# Fitting a nanobody to the face of a four-helix bundle

The surface covered by this binder lay mostly along the helices of a four-helix bundle protein from Bacteroidota. It brought together residues from near both ends of the chain, mixing hydrophobic side chains with polar and charged ones.

Target sequence: MSCIFYTSQIKRAADSVVLNIAEGSTGQTKPVFKQFLGYSLRSAIEVVSCLFIAKKRDYLKQDQFSQLYSDYEILVKMITTLRNSLN

The binder was a nanobody (VHH) of 117 residues, with three variable loops, CDR1 to CDR3, on a supporting framework.

Starting sequence: QWQLVESGGGLVQAGGSLRLSCTASGFTVSNNIMGWYRQTAGNEREWVAFIFGASIIRYADSVKGRFTISRDNAKNTVYLQMNSLKPEDTAVYYCAALSLDYLSASWGQGTPVTVSS

Backbone model:
């Protein structure tokens, strides 16, 4: 149950990252797009938090954790940079 | 000027397969967030699939297990392999990119897909 819960939480947060980028990019004004990128950023941070907990509880092997963490770290930087460019 | 060009759409019977292609010019698909969206008549665009980096691949629940997004960096192209197609998958499919280099979202022209029952 705990493993299934964390796996499900990670998946929901990961989907939320993408859904917020999608919503923000479909015909929105710059302030609205910036807001959705903010929502996406919070969801990406949630993914990272869940990855760390799942690794500490042995739901993820080290190589799975390292690969996902690295990619989400880069994604967070990319979203932050884009969000900051939308004044 | 950069652009995205989709291809591979068409008419297919339920249970069939199609592969959509999205070729980028003016930017590199491997360095950017790439995705597929679809739109049915009278509805908003719906996210379908997302690819970024080496390990971030996500799908909408309605297509999980049936659709696969992939990338060929040498051809600067993103694909959507669509298997086990259903009439509900009928839509215009759009490729999209979110680029740090251009600080904007880019859309292709769309490729229509019709799945007949």
């Amino acid at each position: 149950m705990s493993c299934i819960f964390y796996t499900s939480q990670i998946k929901r947060a990961a989907d939320s990252v993408v859904l917020n980028i999608a919503e923000g990019s479909t015909g929105q004004t710059k302030p609205v797009f910036k807001q959705f990128l903010g929502y996406s950023l919070r969801s990406a941070i949630e993914v990272v938090s869940c990855l760390f907990i799942a690794k500490k509880r042995d739901y993820l092997k080290q190589d799975q954790f390292s690969q996902l963490y690295s990619d989400y770290e880069i994604l967070v930087k990319m979203i932050t940079t884009l969000r900051n460019s939308l004044n | 000027q950069w652009q995205l060009v989709e291809s591979g759409g068409g008419l297919v019977q339920a249970g069939g397969s199609l592969r959509l292609s999205c070729t980028a010019s003016g930017f590199t698909v491997s360095n950017n967030i790439m995705g597929w969206y679809r739109q049915t008549a009278g509805n908003e665009r719906e996210w379908v699939a997302f690819i970024f980096g080496a390990s971030i691949i996500r799908y909408a629940d309605s297509v999980k297990g049936r659709f696969t997004i992939s990338r060929d960096n040498a051809k600067n192209t993103v694909y959507l392999q669509m298997n086990s197609l259903k009439p509900e998958d009928t839509a215009v499919y759009y490729c999209a990119a979110l680029s740090l280099d251009y600080l904007s979202a880019s859309w292709g022209q769309g490729t229509p897909v019709t799945v007949s029952s």

Numbering runs sequentially along each chain and follows no antibody scheme. All structures and changes in binding described here were computed; none was measured. In each round, a script made substitutions in the best design so far, called the reference. The first reference was the starting design, which could not be placed on the target with confidence.

## Round 1: F50->D

The binder received F50->D in CDR2, and the predicted outcome was a decline in binding. An aromatic ring gave way to a small, charged group that is costly to bury. Neither design had a reliable pose, however, so contacts could not explain the result.

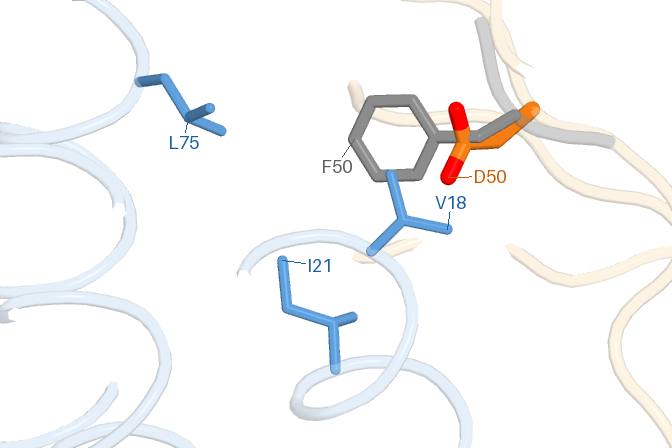
Binder F50->D with target V18, I21 and L75, showing the old side chain in gray, the new one in orange and target residues in blue. Throughout, dashed lines are the polar contacts of just the one model drawn; some don't hold up in repeat predictions, and the text doesn't count them.

## Round 2: F52->R and A105->L

The variant with F52->R in CDR2 and A105->L in CDR3 looked like a worse binder than the reference in the prediction. One substitution added charge and the other bulk. With no dependable structure, their effects could not be separated.

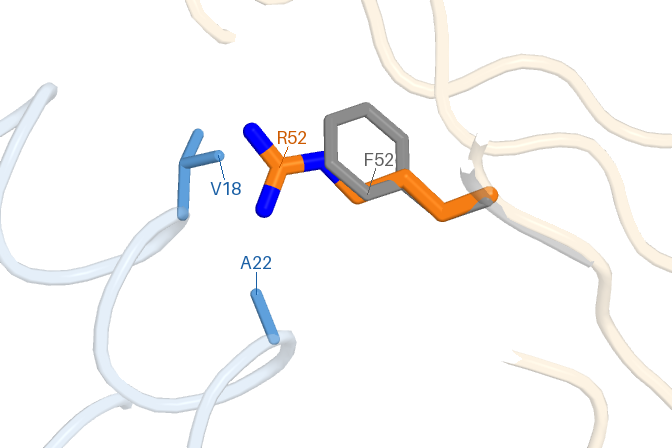
F52->R with target V18 and A22, the old binder overlaid on the new pose.

## Round 3: R58->F

As a result of R58->F in CDR2, predicted affinity was lost. Phenylalanine lacks arginine's charge and hydrogen-bond donors, but the binder's placement was too uncertain to identify any lost partner.

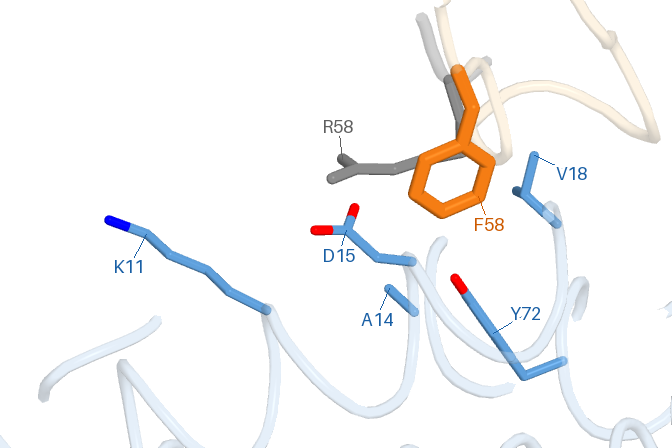
R58->F with target K11, A14, D15, V18 and Y72.

## Round 4: Y59->L

Y59->L was made in CDR2, and computed binding was essentially unchanged. This suggested that the tyrosine mattered little in this background, although the pose remained unresolved. The substitution was not kept.

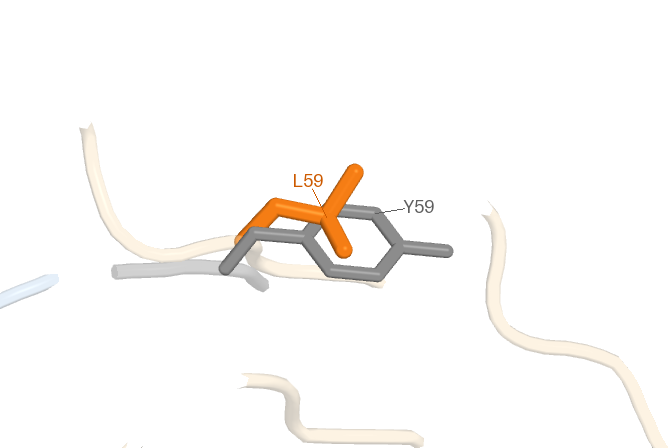
Y59->L, with no target residue near enough to draw.

## Round 5: R58->N

The R58->N variant was predicted to bind less well than the reference. A short, neutral, polar side chain thus failed to replace arginine, as the ring had. No trustworthy contacts were available to show why.

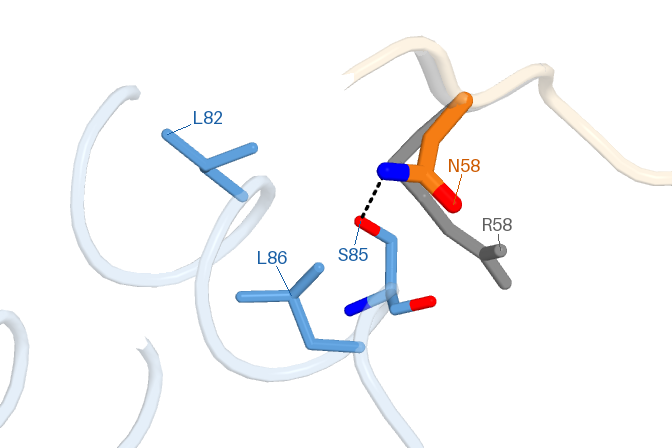
R58->N with target L82, S85 and L86, the old binder overlaid on the new pose.

## Round 6: I56->L

With I56->L in CDR2, modelled affinity was neither gained nor lost. Leucine preserves isoleucine's size and hydrophobicity while moving its branch point, which may be why it was tolerated. Placement stayed uncertain, and the reference kept I56.

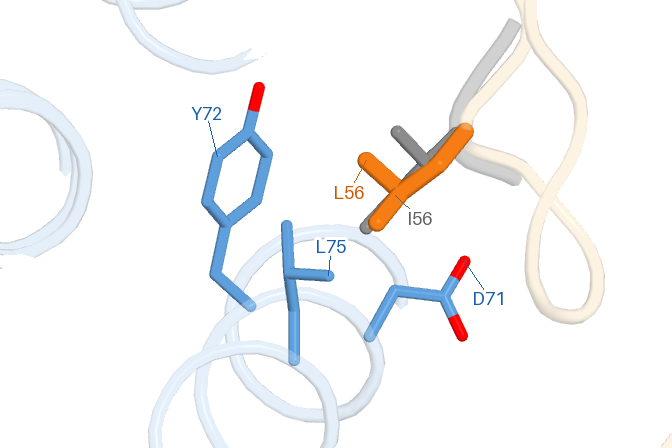
I56->L with target D71, Y72 and L75.

## Round 7: N32->Q and R58->L

N32->Q in CDR1 and R58->L in CDR2 were made together, and predicted binding declined. The first lengthened an amide side chain, and the second removed a charge. The result fitted the earlier losses at position 58, but there was no settled pose and Q32 could have contributed.

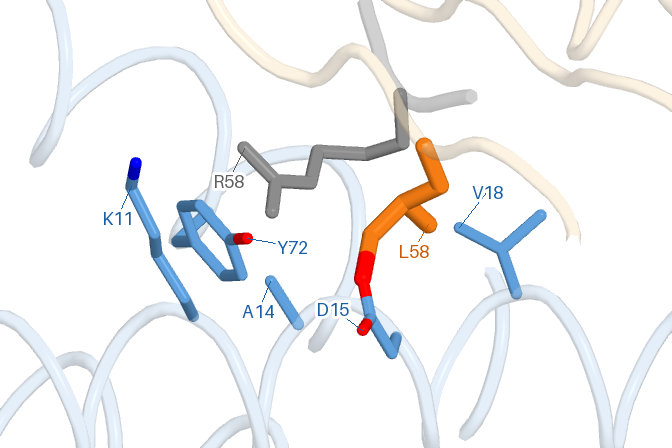
R58->L with target K11, A14, D15, V18 and Y72.

## Round 8: R58->F and L98->I

The variant combining R58->F with L98->I in CDR3 looked worse than the reference in the calculation. R58->F had already been unfavorable alone, and changing the branching at position 98 did not rescue it. Contacts again could not be assigned.

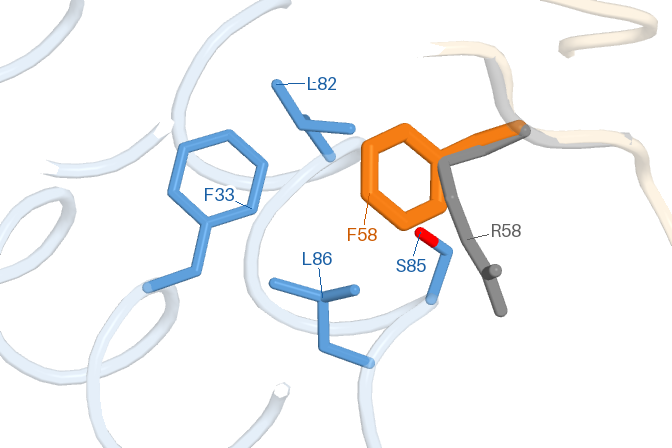
R58->F with target F33, L82, S85 and L86, the old binder overlaid on the new pose.

## Round 9: F50->Y

F50->Y cost the binder predicted affinity. Tyrosine adds only a hydroxyl to the ring, so this result and that of F50->D suggested a position that disfavors polar groups. No reliable structure backed that inference, and the starting design remained the reference.

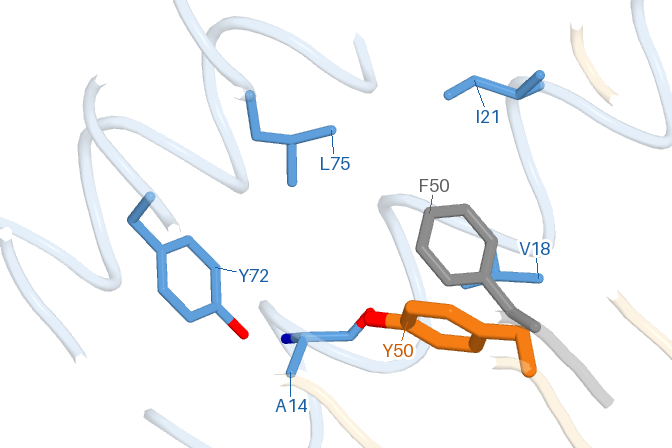
F50->Y with target A14, V18, I21, Y72 and L75.

## Round 10: G53->A

G53->A was made in CDR2, and the predicted outcome was an improvement. The binder now had a well-defined pose, with A53 resting against target D71.

Alanine adds a methyl group and permits fewer backbone conformations than glycine. It may therefore have helped by touching the target, by steadying the loop, or both. A53 was carried forward.

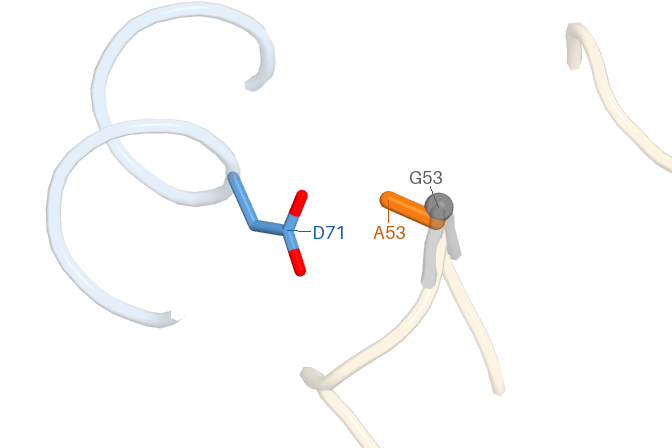
G53->A with target D71.

## Round 11: I56->M

The I56->M variant looked like a far worse binder than the new reference in the prediction. I56 had nestled against target D71, Y72 and L75, whereas the variant could no longer be placed reliably.

Methionine is also hydrophobic, but it is unbranched and more flexible. Since leucine had been tolerated, albeit in the starting background, the site probably favored a compact, branched shape.

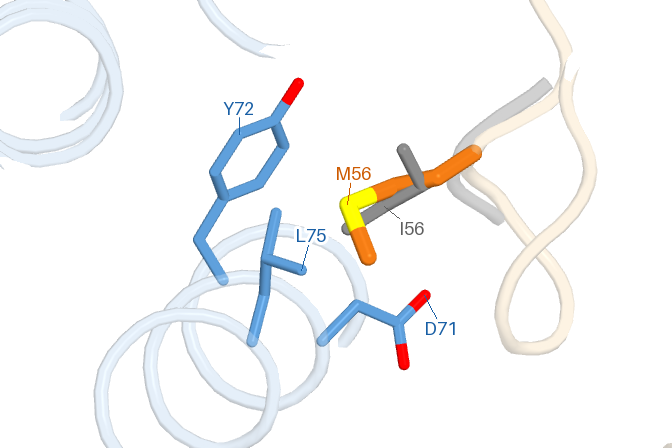
I56->M with target D71, Y72 and L75.

## Round 12: A53->G and A54->K

As a result of A53->G and A54->K, computed affinity fell. In the reference, A53 lay against target D71 and the backbone of A54 hydrogen-bonded to it. The variant had no clear pose.

A lysine near an aspartate might seem attractive, but the existing bond depended on backbone position. Restoring glycine could have accounted for the decline alone, leaving lysine's effect unknown.

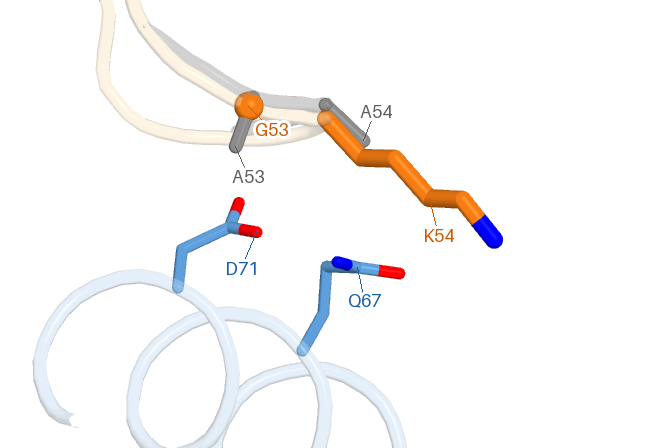
A54->K and A53->G with target Q67 and D71.

## Round 13: F50->I and S55->W

The binder received F50->I and S55->W, and predicted binding declined sharply. F50 had covered target V18 and I21, while S55 had hydrogen-bonded to target D71 through both backbone and side chain. Afterwards, the pose became uncertain.

Tryptophan removed serine's hydroxyl and may have crowded that site, while isoleucine may have fallen short of the ring's reach. Either could have caused the loss.

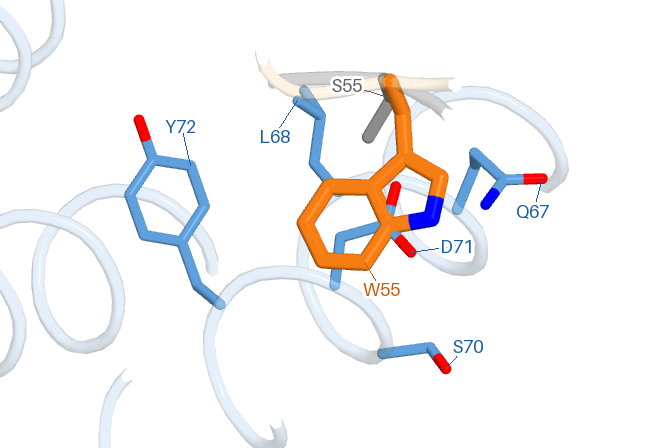
S55->W with target Q67, L68, S70, D71 and Y72, the variant overlaid on the earlier design's pose.

## Round 14: L100->S and S104->G

The CDR3 variant with L100->S and S104->G was predicted to bind better than the reference. L100 had lain against target M78 and T81, whereas S100 met T81 and L82. Position 104 only grazed target L82 before and after.

These contacts did not clearly explain the gain, although smaller residues may have let the loop settle more comfortably. Both substitutions were kept, with the credit unassigned.

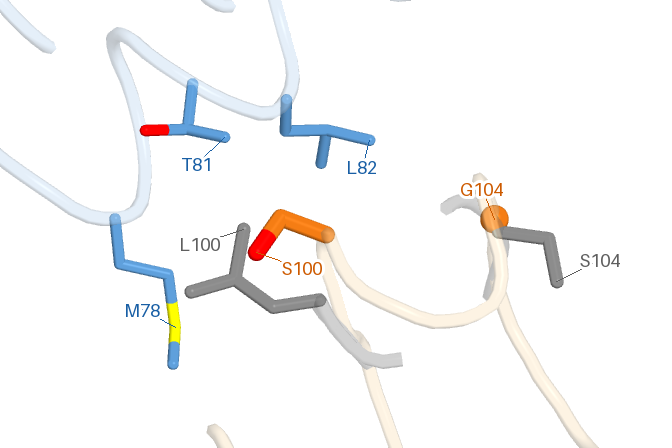
L100->S and S104->G with target M78, T81 and L82.

## Round 15: A105->P

Through A105->P, the binder gained predicted affinity. Alanine had only brushed target S25, but proline packed against both S25 and F33. Its ring supplies nonpolar surface and restricts the backbone, so it plausibly filled space while stiffening CDR3. P105 joined the reference.

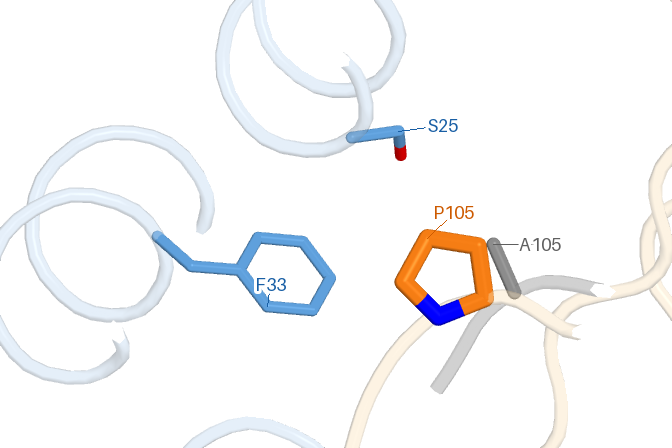
A105->P with target S25 and F33.

## Round 16: Y102->G and L103->D

Y102->G and L103->D were made in CDR3, and computed binding improved. Y102 had made only glancing contact with target L82 and S85, and glycine skimmed those residues and L86, so little packing was sacrificed with the ring.

Position 103 changed partners. Leucine had rested on target S85 and L86, whereas aspartate lay against target K30 and formed a salt bridge with it. That charge pair was a plausible source of the gain, though this round did not isolate it. Both substitutions were carried forward.

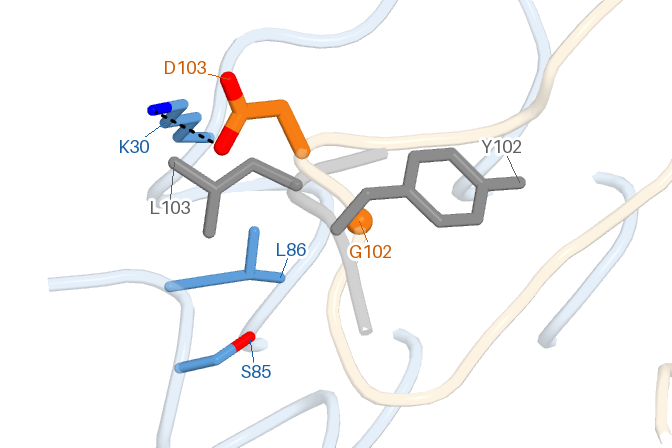
L103->D and Y102->G with target K30, S85 and L86.

## Round 17: F52->R and S100->N

The variant with F52->R and S100->N looked far worse than the reference in the calculation. F52 had sat on target I74, L75 and M78, and S100 by this stage contacted only T81. The variant lost its defined placement.

Putting a charge on that hydrophobic patch was a likely cause, consistent with round 2. However, F52->R came with another substitution both times, so its role remained an inference.

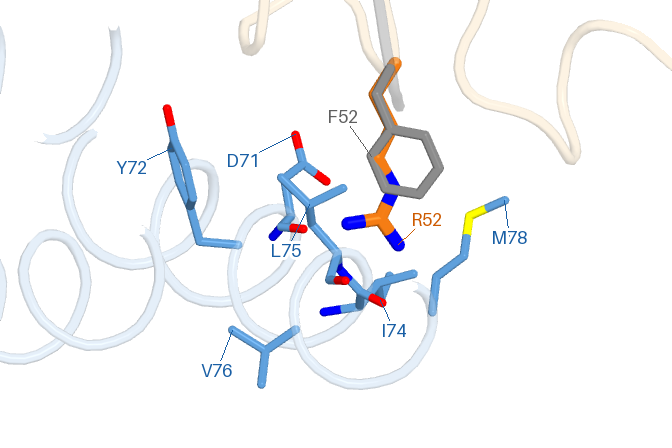
F52->R with target residues including I74, L75 and M78, the variant overlaid on the earlier design's pose.

## Round 18: F52->L and A53->Y

As a result of F52->L and A53->Y, much predicted affinity was lost. L52 kept contact with target L75 and reached V18, but gave up I74 and M78. Y53 leaned on target I74, whereas alanine had met D71.

The effects spread. Binder I33 lost target M78, binder Y37 exchanged packing on A22 and T26 for a hydrogen bond to S25, and binder F50 picked up A22. Shrinking one side chain while enlarging its neighbor apparently shifted the interface, and the new contacts did not compensate.

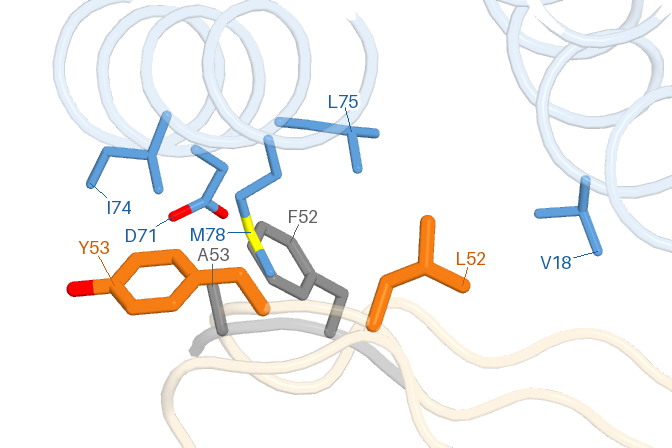
F52->L and A53->Y with target V18, D71, I74, L75 and M78.

## Round 19: D103->L

The binder received D103->L, and the predicted outcome was a decline. The packing and salt bridge with target K30 disappeared, and leucine found no lasting partner. Because G102 stayed in place, this reversal isolated position 103 and supported a contribution from aspartate itself. The reference kept D103.

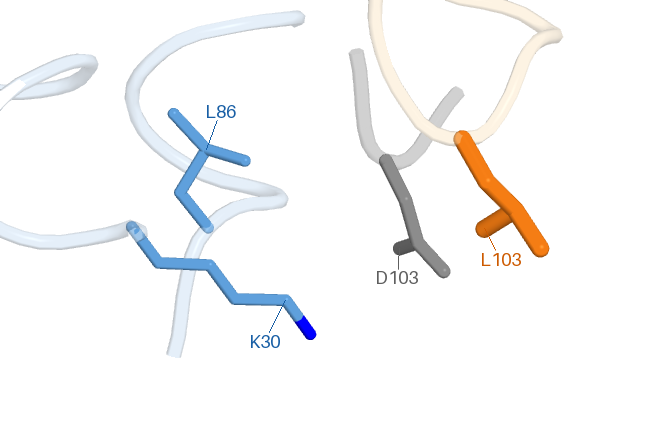
D103->L with target K30 and L86.

## The resulting design

The best design was that of round 16, carrying G53->A, L100->S, Y102->G, L103->D, S104->G and A105->P. It was predicted to bind far better than the start, with a confidently modelled interface.

Final sequence: QWQLVESGGGLVQAGGSLRLSCTASGFTVSNNIMGWYRQTAGNEREWVAFIFAASIIRYADSVKGRFTISRDNAKNTVYLQMNSLKPEDTAVYYCAALSSDGDGPSWGQGTPVTVSS

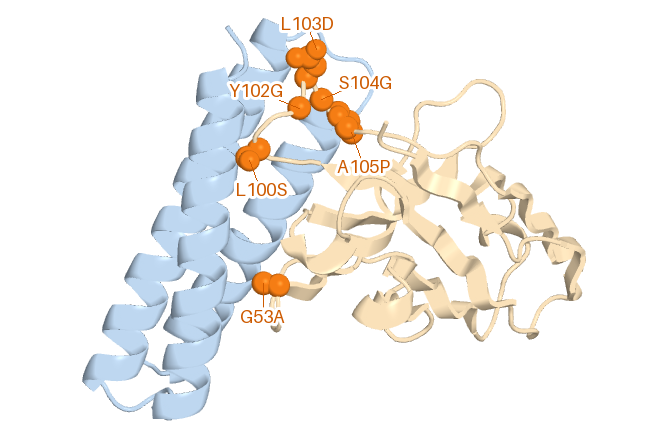
The final complex, with the target in pale blue, the binder in pale orange and side chains that differ from the start as orange spheres.

## What this target wants from a binder

The predictions favored a well-fitted hydrophobic center: phenylalanine at binder position 50 over target V18 and I21, another at 52 over I74, L75 and M78, and a branched aliphatic residue at 56 against Y72 and L75. Binder I33 and L98 and framework residues Y37, W47 and W107 extended the packing, though none was varied alone.

Around that center, they favored specific polar partners. Target D71 was met by small binder residues, with A53 packing against it and A54 and S55 supplying hydrogen bonds. Binder D103 paired with target K30. Binder R58 formed a salt bridge with target D15 while lying along A14 and V18, which may explain in hindsight why every variant lacking it fared worse.

In CDR3, the predictions favored proline at 105 against target S25 and F33, along with small residues at 100, 102 and 104, although those were introduced only in paired substitutions.

They disfavored added polarity at 50, methionine at 56 and removal of the charge at 58 or 103. Variants that replaced F52 or put large aromatics at 53 or 55 also fared poorly, always with a second substitution that could have shared the blame.